Scientist: The target is molybdopterin-guanine dinucleotide biosynthesis protein MobC from Pseudomonas, possibly a single domain of it: MAKRERVNKGRVVSFRLTDEQMAPYEEKIKAAGLSQSAFFRETFLQANPVFEQSSQEYERLLFYYSKASNNLNQLAHSVNRAWKRDIISQALYAKFLNELISIRELISAGVDNAD

The starting design is an 88-residue minibinder: DIREKAKEIIEFVKEEMGEEDLEEAFEELEEAIEEGGEIEEILIALLFFIKEALKELLKKGKKLKIKFLKKLSKFEDLPEALVEVFEQ

Computed backbone of the complex, before any changes:
């Protein structure tokens, strides 16, 4: 994978693509008349990708998911405590728990489907 | 105050998602607030509204998930409001 490093002129960058990921570029590489390395080097130099921003957004999603989940857990503990102390009715207790459980599951599903 | 927090969530959802998919949940929450419902009733209506908004977010777009979760994470007062009513 790694090639002989060019001590004075640059770093080697390598990556792996599946056949499906590579297919859109095979015709373009032939048309350009370049090696794969030259083609992707020119592509990288001319592009302004935002993939780092996308990764940062996923980290923000996980952060906010963790904070929201902690808040819901604290709320669930409070509801359980109120029930054990006979402060709220069984009907109200069930309503609170059902909504909180549903919200937690929906938040978790939202994180699993993040872009 | 829980009524102010509920209004903030209502405005956020109206601005980001529109009212059509959540009309019944909007009406129930607004009714609980305006009729001077007990804190427990307002909180239940608010949790129901949040649940329905999340269901619609899962259908519509992924970028709205980040905005909504960010909004929910800033509502640390919601758990504390229930603690104050039920345990403090």
């Amino acid at each position: 994978m790694a090639k002989r490093e060019r001590v004075n002129k640059g770093r080697v960058v390598s990556f792996r693509l599946t056949d499906e990921q590579m297919a859109p570029y095979e015709e373009k590489i032939k048309a350009a008349g370049l090696s794969q390395s030259a083609f992707f080097r020119e592509t990288f130099l001319q592009a302004n990708p935002v993939f780092e921003q996308s990764s940062q957004e996923y980290e923000r999603l996980l952060f906010y998911y963790s904070k929201a989940s902690n808040n819901l857990n604290q709320l669930a503990h409070s509801v359980n405590r109120a029930w054990k102390r006979d402060i709220i009715s069984q009907a109200l207790y069930a309503k609170f728990l059902n909504e909180l459980i549903s919200i937690r599951e929906l938040i978790s599903a939202g994180v699993d489907n993040a872009d | 105050d829980i009524r102010e927090k509920a209004k903030e969530i209502i405005e956020f959802v109206k601005e980001e998602m529109g009212e059509e998919d959540l009309e019944e949940a909007f009406e129930e929450l607004e009714e609980a607030i305006e009729e001077g419902g007990e804190i427990e009733e307002i909180l239940i209506a608010l949790l129901f509204f949040i649940k329905e908004a999340l269901k619609e977010l899962l259908k519509k777009g992924k970028k709205l998930k980040i905005k909504f979760l960010k909004k929910l994470s800033k509502f640390e007062d919601l758990p504390e409001a229930l603690v104050e009513v039920f345990e403090q």

How does it sit?

Colleague: All the structures and outcomes here are computed, not measured. Binder helix 3 lays L43, I44, L47, I50, L54 and L58 along a hydrophobic stripe that includes target F96, L100, I103, L106 and I107. Helix 4 reaches target L61, Y64 and K67, while helix 5 meets target L75, R81, A82 and F96.

Scientist: Sort I to G at binder position 50 into a bin: stronger, weaker or unchanged.

Colleague: Predicted to be much weaker. Binder I50 rests against target I103, and with glycine no reliable complex emerges. Removing the side chain probably leaves a hole and loosens helix 3. The starting sequence remains the working design.

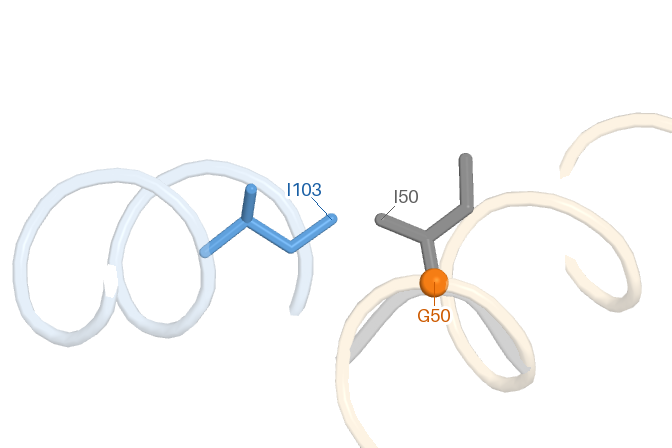
I to G at position 50 beside target I103, with the old side chain gray, the new residue orange and target residues blue. Only one of the repeated predictions is pictured each time, with dashes for its possible hydrogen bonds; some don't hold up in repeat predictions, and the text doesn't count them.

Scientist: Is L to V at position 82 worth synthesizing for tighter binding?

Colleague: No, it is predicted to bind worse. Binder L82, in helix 5, touches target L75, and the mutant's placement is uncertain. Valine may be too short there, and it favors helices less. Leucine stays.

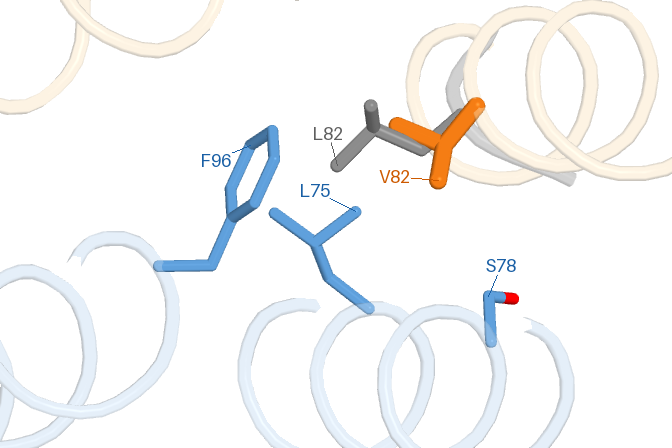
L to V at position 82, with target L75, S78 and F96.

Scientist: Explain briefly how binding changes with L to F at position 43, E to D at 76 and V to D at 83.

Colleague: Together they boost predicted binding. Binder F43 keeps leucine's contact with target F96. Shortening loop residue 76 costs its salt bridge to target K67 and most of its contact with N71. Where binder V83 only grazed target S78, aspartate hydrogen-bonds to it and forms a salt bridge with R81.

Elsewhere, the backbone of binder L72 gains a hydrogen bond to target N71 and binder F86 reaches target S78 and V79, though helix 4 loses some packing against target L61 and Y64. The polar match at 83 plausibly helps, but no mutation can be credited alone. All three enter the working design.

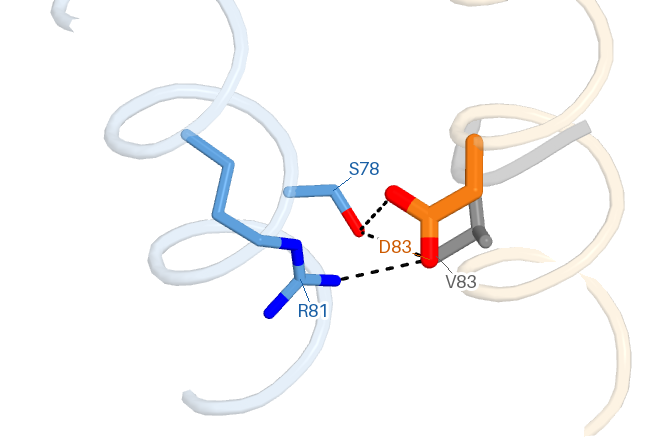
V to D at position 83, with target S78 and R81.

Scientist: What's the binding outcome of L to K at position 69?

Colleague: A large predicted reduction, so we keep leucine. Binder L69, in helix 4, lies against target Y65, whereas the mutant has no convincing fit. Burying a charge in that hydrophobic spot is the likely cost.

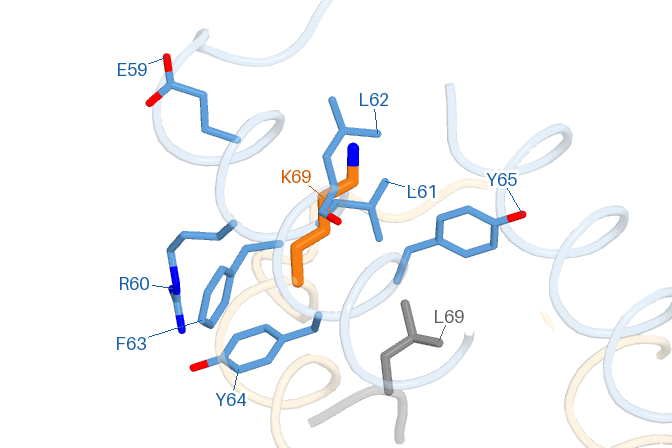
L to K at position 69, overlaid on the earlier design's pose, near target L61, Y64 and Y65.

Scientist: Is F to R at position 48 worth pursuing?

Colleague: Yes, it is expected to bind better. Binder F48 holds a nonpolar ring against the acidic target E99. Arginine keeps the contact and adds a salt bridge, despite approaching the positive target K95. A flexible, positive side chain seems to suit this charged edge better. R48 is carried forward.

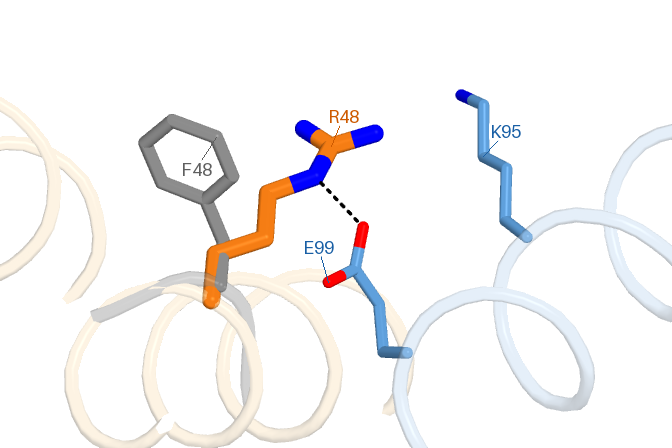
F to R at position 48, with target K95 and E99.

Scientist: Quick question: do F to Y at position 43, L to G at 69 and L to F at 82 improve binding?

Colleague: No, modelled binding is far worse, and none is kept. In the working design, F43 meets target F96, L69 nestles among target L61, Y64, Y65 and I107, and L82 touches target L75, S78 and F96. The mutant cannot be placed reliably. An added hydroxyl, a glycine cavity or a crowding ring could each contribute.

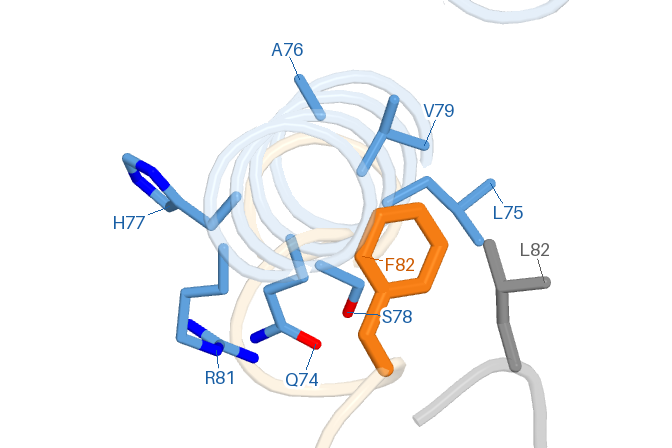
L to F at position 82, overlaid on the earlier design's pose, near target L75, S78 and V79.

Scientist: Stronger, weaker or unchanged: where does L to F at position 58 belong?

Colleague: Unchanged, by prediction. Binder L58 touches target L106 and A109, while phenylalanine finds no lasting partner. This end of helix 3 may contribute little. We stay with leucine.

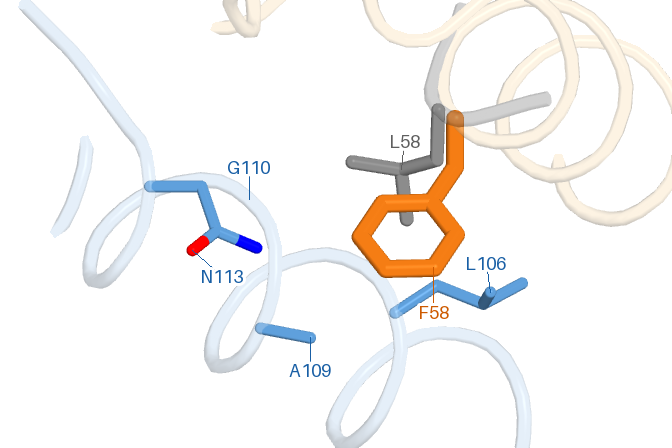
L to F at position 58, with target L106, A109, G110 and N113.

Scientist: Would I to Y at position 66 be worth making for tighter binding?

Colleague: Probably not; computed binding looks the same. Tyrosine retains isoleucine's contacts with target R60, L61 and Y64 but drops E57, and binder L72 loses its backbone hydrogen bond to target N71. There seems to be room for a ring but no reward, so I66 stays.

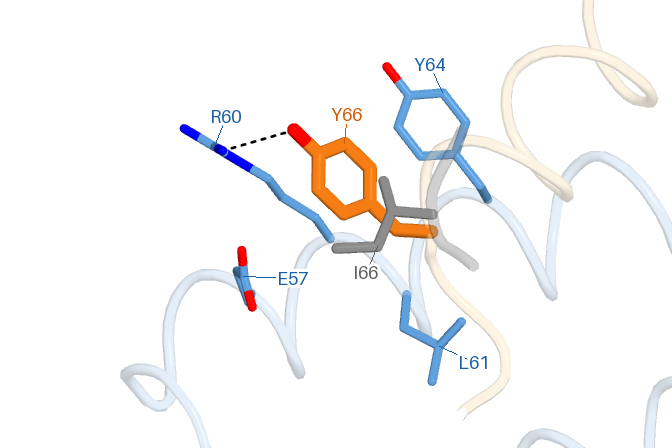
I to Y at position 66, with target E57, R60, L61 and Y64.

Scientist: What does K to Q at position 63 do?

Colleague: It leaves predicted binding as is. Binder K63 touches the target's tail at A114 and D115, hydrogen-bonding to the latter's backbone. Glutamine bonds to target E57 instead, perhaps an even trade. Lysine remains.

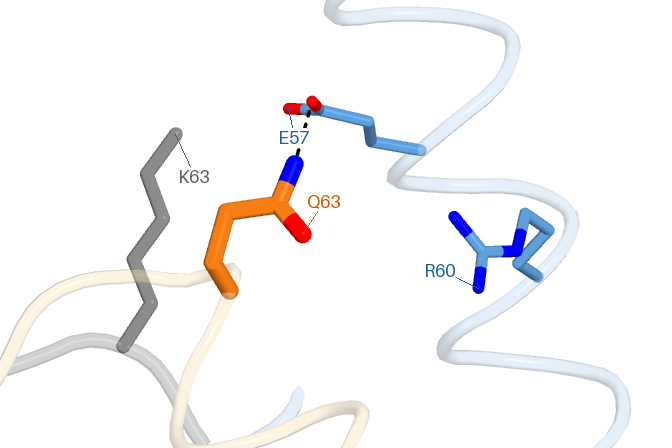
K to Q at position 63, with the old binder overlaid on the new pose, near target E57 and R60.

Scientist: What comes of L to M at position 64?

Colleague: No meaningful shift in the prediction. Methionine gives up leucine's contacts with target I107 and G110, while binder K65 picks up target G110, which may compensate. The working design keeps L64.

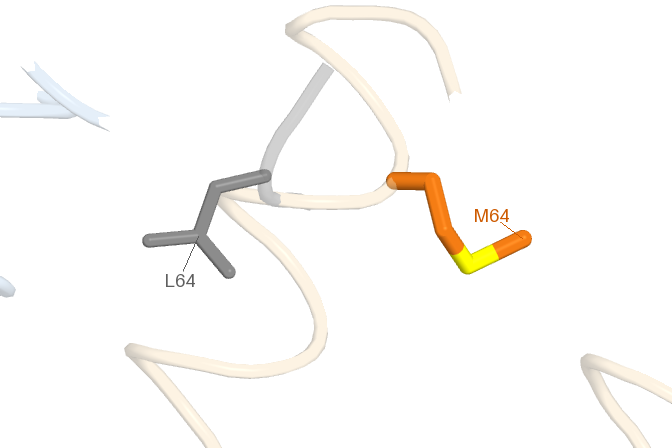
L to M at position 64, with the old binder overlaid on the new pose.

Scientist: Is R to K at position 48 worth pursuing?

Colleague: Not for binding, which is predicted to be unchanged. Lysine still lies against target E99, without the salt bridge or the close approach to target K95, and binder I66 loses target E57. Lost attraction and relieved repulsion may cancel, so the bridge itself looks dispensable. Arginine stays.

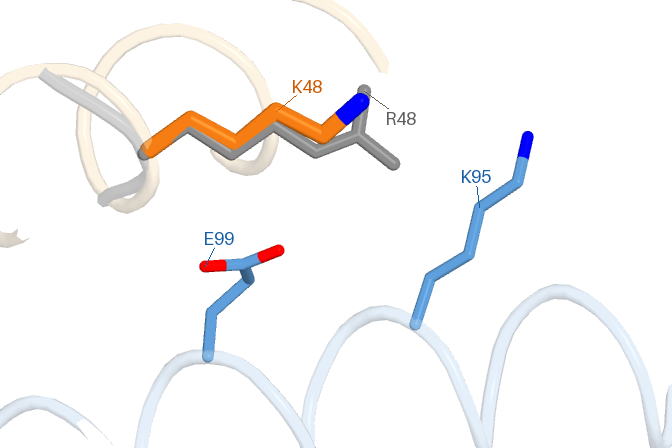
R to K at position 48, with target K95 and E99.

Scientist: Does I to V at position 44 make it bind better?

Colleague: No, expected binding stays about the same. The shorter valine loses target L92 but holds K95 and F96, which seems sufficient. Binder K62 also picks up target Q53. We retain isoleucine.

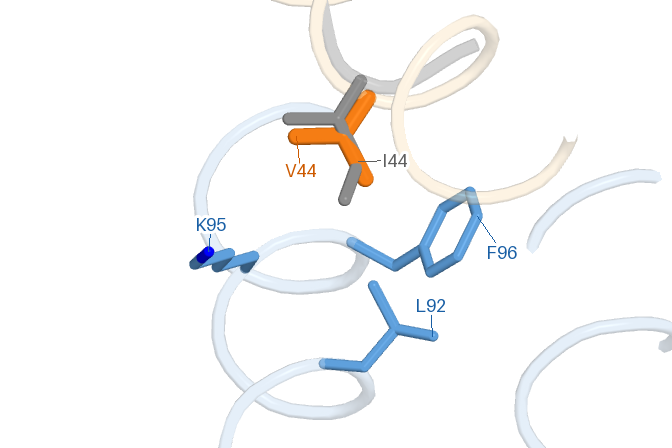
I to V at position 44, with target L92, K95 and F96.

Scientist: Which bin for K to M at position 65: stronger, weaker or unchanged?

Colleague: Predicted stronger. Binder K65 has no consistent target partner, and methionine only brushes target L61 and G110, while binder K62 gains contact with target E57. An uncharged side chain may sit more comfortably beside that nonpolar surface, but such light contacts don't fully explain the gain. M65 joins the working design.

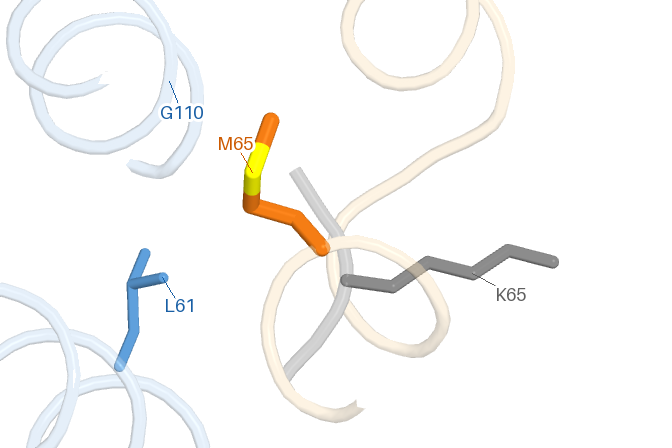
K to M at position 65, with target L61 and G110.

Scientist: Is a mutant with F to R at position 43, M to I at 65 and I to L at 66 worth synthesizing?

Colleague: No, it is predicted to bind far worse. Beforehand, binder F43 meets target F96, binder M65 skims target L61 and G110, and binder I66 contacts target E57, R60, L61 and Y64. Afterward, no dependable arrangement appears. A charge in the hydrophobic stripe is one suspect, but altered branching in helix 4 could matter too. All are set aside.

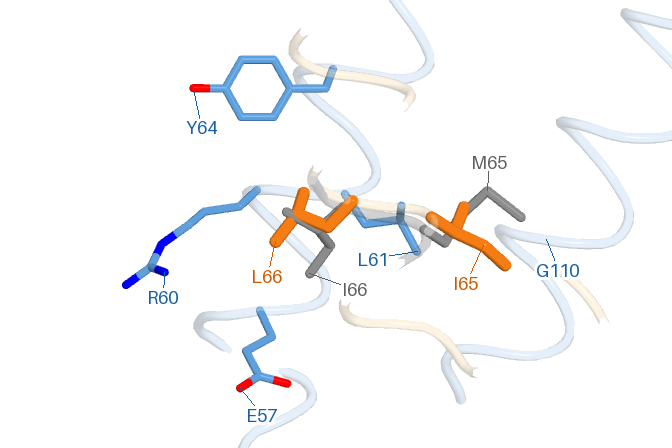
I to L at position 66 and M to I at 65, with target E57, R60, L61, Y64 and G110.

Scientist: How do K to L at position 62, L to A at 78 and F to V at 86 change binding?

Colleague: They erode predicted binding. Binder residue 62 keeps target E57 and swaps A114 for L61, while alanine at 78 loses a faint touch on target L75. Binder F86 sits among target S78, V79, A82, I88 and F96; valine keeps only A82, meeting target R81, R85 and I87 instead. Binder L82 also loses target L75 and F96. Helix 5 seems less well seated, though the blame can't be divided. The working design stands.

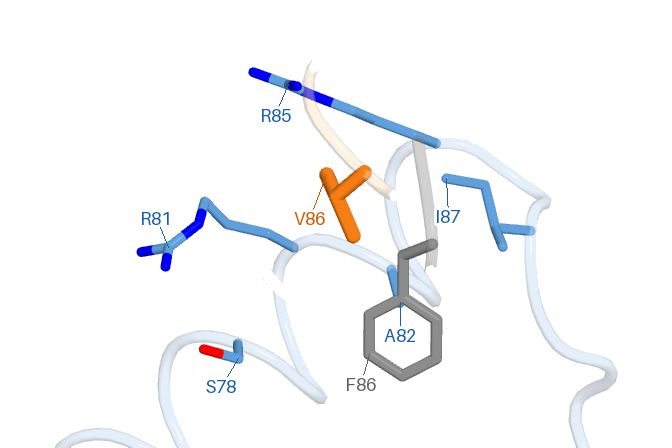
F to V at position 86, with the old binder overlaid on the new pose, near target S78, R81, A82, R85 and I87.

Scientist: What's the outcome of L to F at position 47, L to F at 78 and L to V at 82?

Colleague: A steep reduction in computed binding, so none is adopted. Both new rings reach target L75, and binder F47 retains target F96, E99, L100 and I103. However, binder V82 keeps only target L75, losing S78 and F96, and binder F86 loses target S78 and V79. Valine at 82 was unfavorable alone, and the added bulk may also displace helix 5.

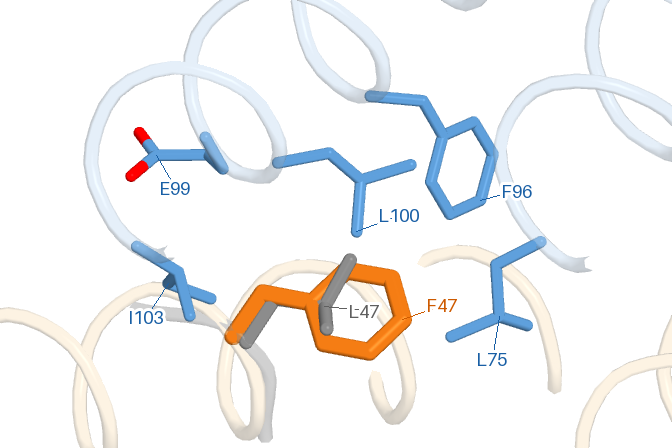
L to F at position 47, with target L75, F96, E99, L100 and I103.

Scientist: Should I pursue E to D at position 41, K to E at 70 and P to A at 79?

Colleague: Not for binding; the prediction is level. Binder residue 41 loses a glancing contact with target K95. Binder E70 turns a like-charge approach to target R60 into a salt bridge, still touching Y64. Alanine preserves proline's contacts with target Q74 and L75 and its backbone hydrogen bond to S78. Water may screen the new bridge, or the effects may offset each other. None is carried forward.

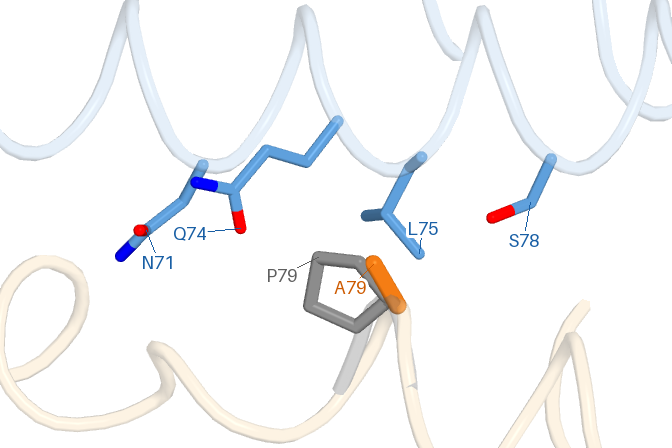
P to A at position 79, with target N71, Q74, L75 and S78.

Scientist: Do I to F at position 66, P to K at 79 and L to I at 82 raise binding?

Colleague: No, predicted binding falls sharply. Binder F66 loses target E57, and binder I82 holds only target L75. Binder K79 loses target L75 and the backbone bond to S78, and brings positive charge near target R81. Contacts shift elsewhere too: binder F43 gains target L75, for example, while binder L69 loses target Y64. Since tyrosine was tolerated at 66, I suspect the helix 5 mutations, without proof. We keep none.

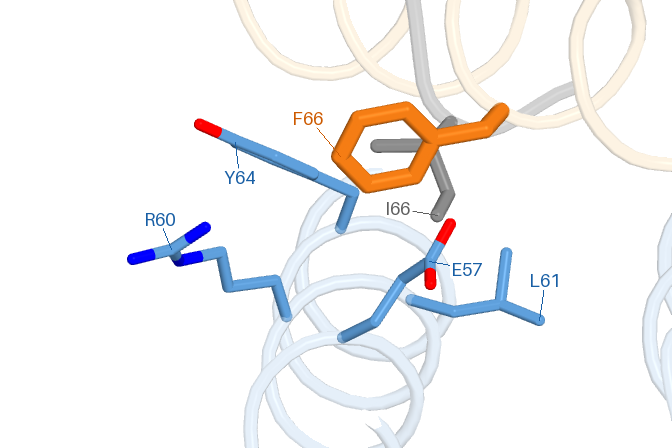
I to F at position 66, with target E57, R60, L61 and Y64.

Scientist: Sort E to V at position 56: stronger, weaker or unchanged?

Colleague: No predicted change. Neither side chain steadily touches the target from this helix 3 position. Binder R48 no longer sits close to target K95, with no evident benefit. Glutamate stays.

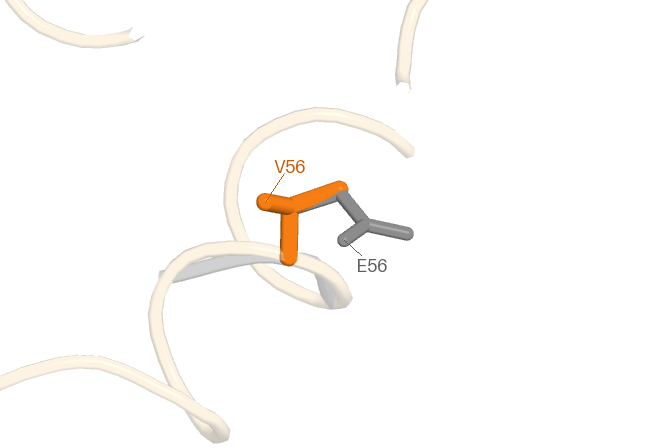
E to V at binder position 56.

Scientist: Which design comes out best overall?

Colleague: The one with L to F at position 43, F to R at 48, K to M at 65, E to D at 76 and V to D at 83. It is predicted to bind far better than the start, with a confidently modelled interface: DIREKAKEIIEFVKEEMGEEDLEEAFEELEEAIEEGGEIEEIFIALLRFIKEALKELLKKGKKLMIKFLKKLSKFDDLPEALDEVFEQ

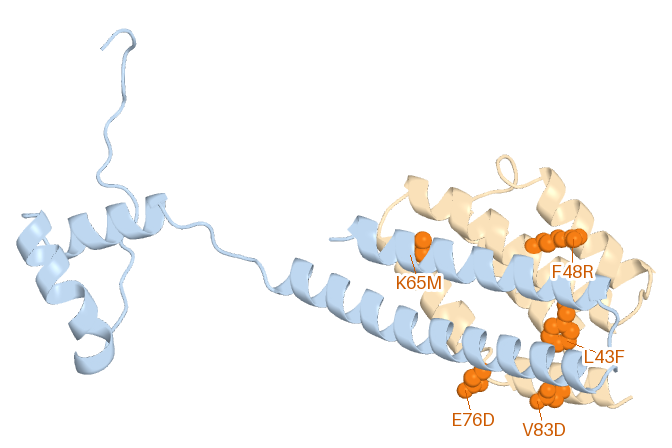
The whole final complex, with the target pale blue, the binder pale orange and side chains that differ from the start as orange spheres.

Scientist: So what does this target want from a binder?

Colleague: The predictions favor a closely fitted hydrophobic center. Binder F43, L47, I50 and L54 cover the target stripe from F96 to I107, binder L69 sits by target Y64 and Y65, and binder L82 and F86 fill the area around target L75 and F96. Single mutations support isoleucine at 50 and leucine at 69 and 82; the rest is inferred from contacts or combined mutations.

Around the rim, they favor arginine or lysine at binder 48 beside target E99, methionine over lysine at binder 65 and, with less direct evidence, aspartate at binder 83 facing target S78 and R81. They disfavor glycine or charge in the hydrophobic center and shortening binder L82. Combined mutants also caution against shrinking binder F86, crowding target L75 with rings, or placing positive charge beside target R81.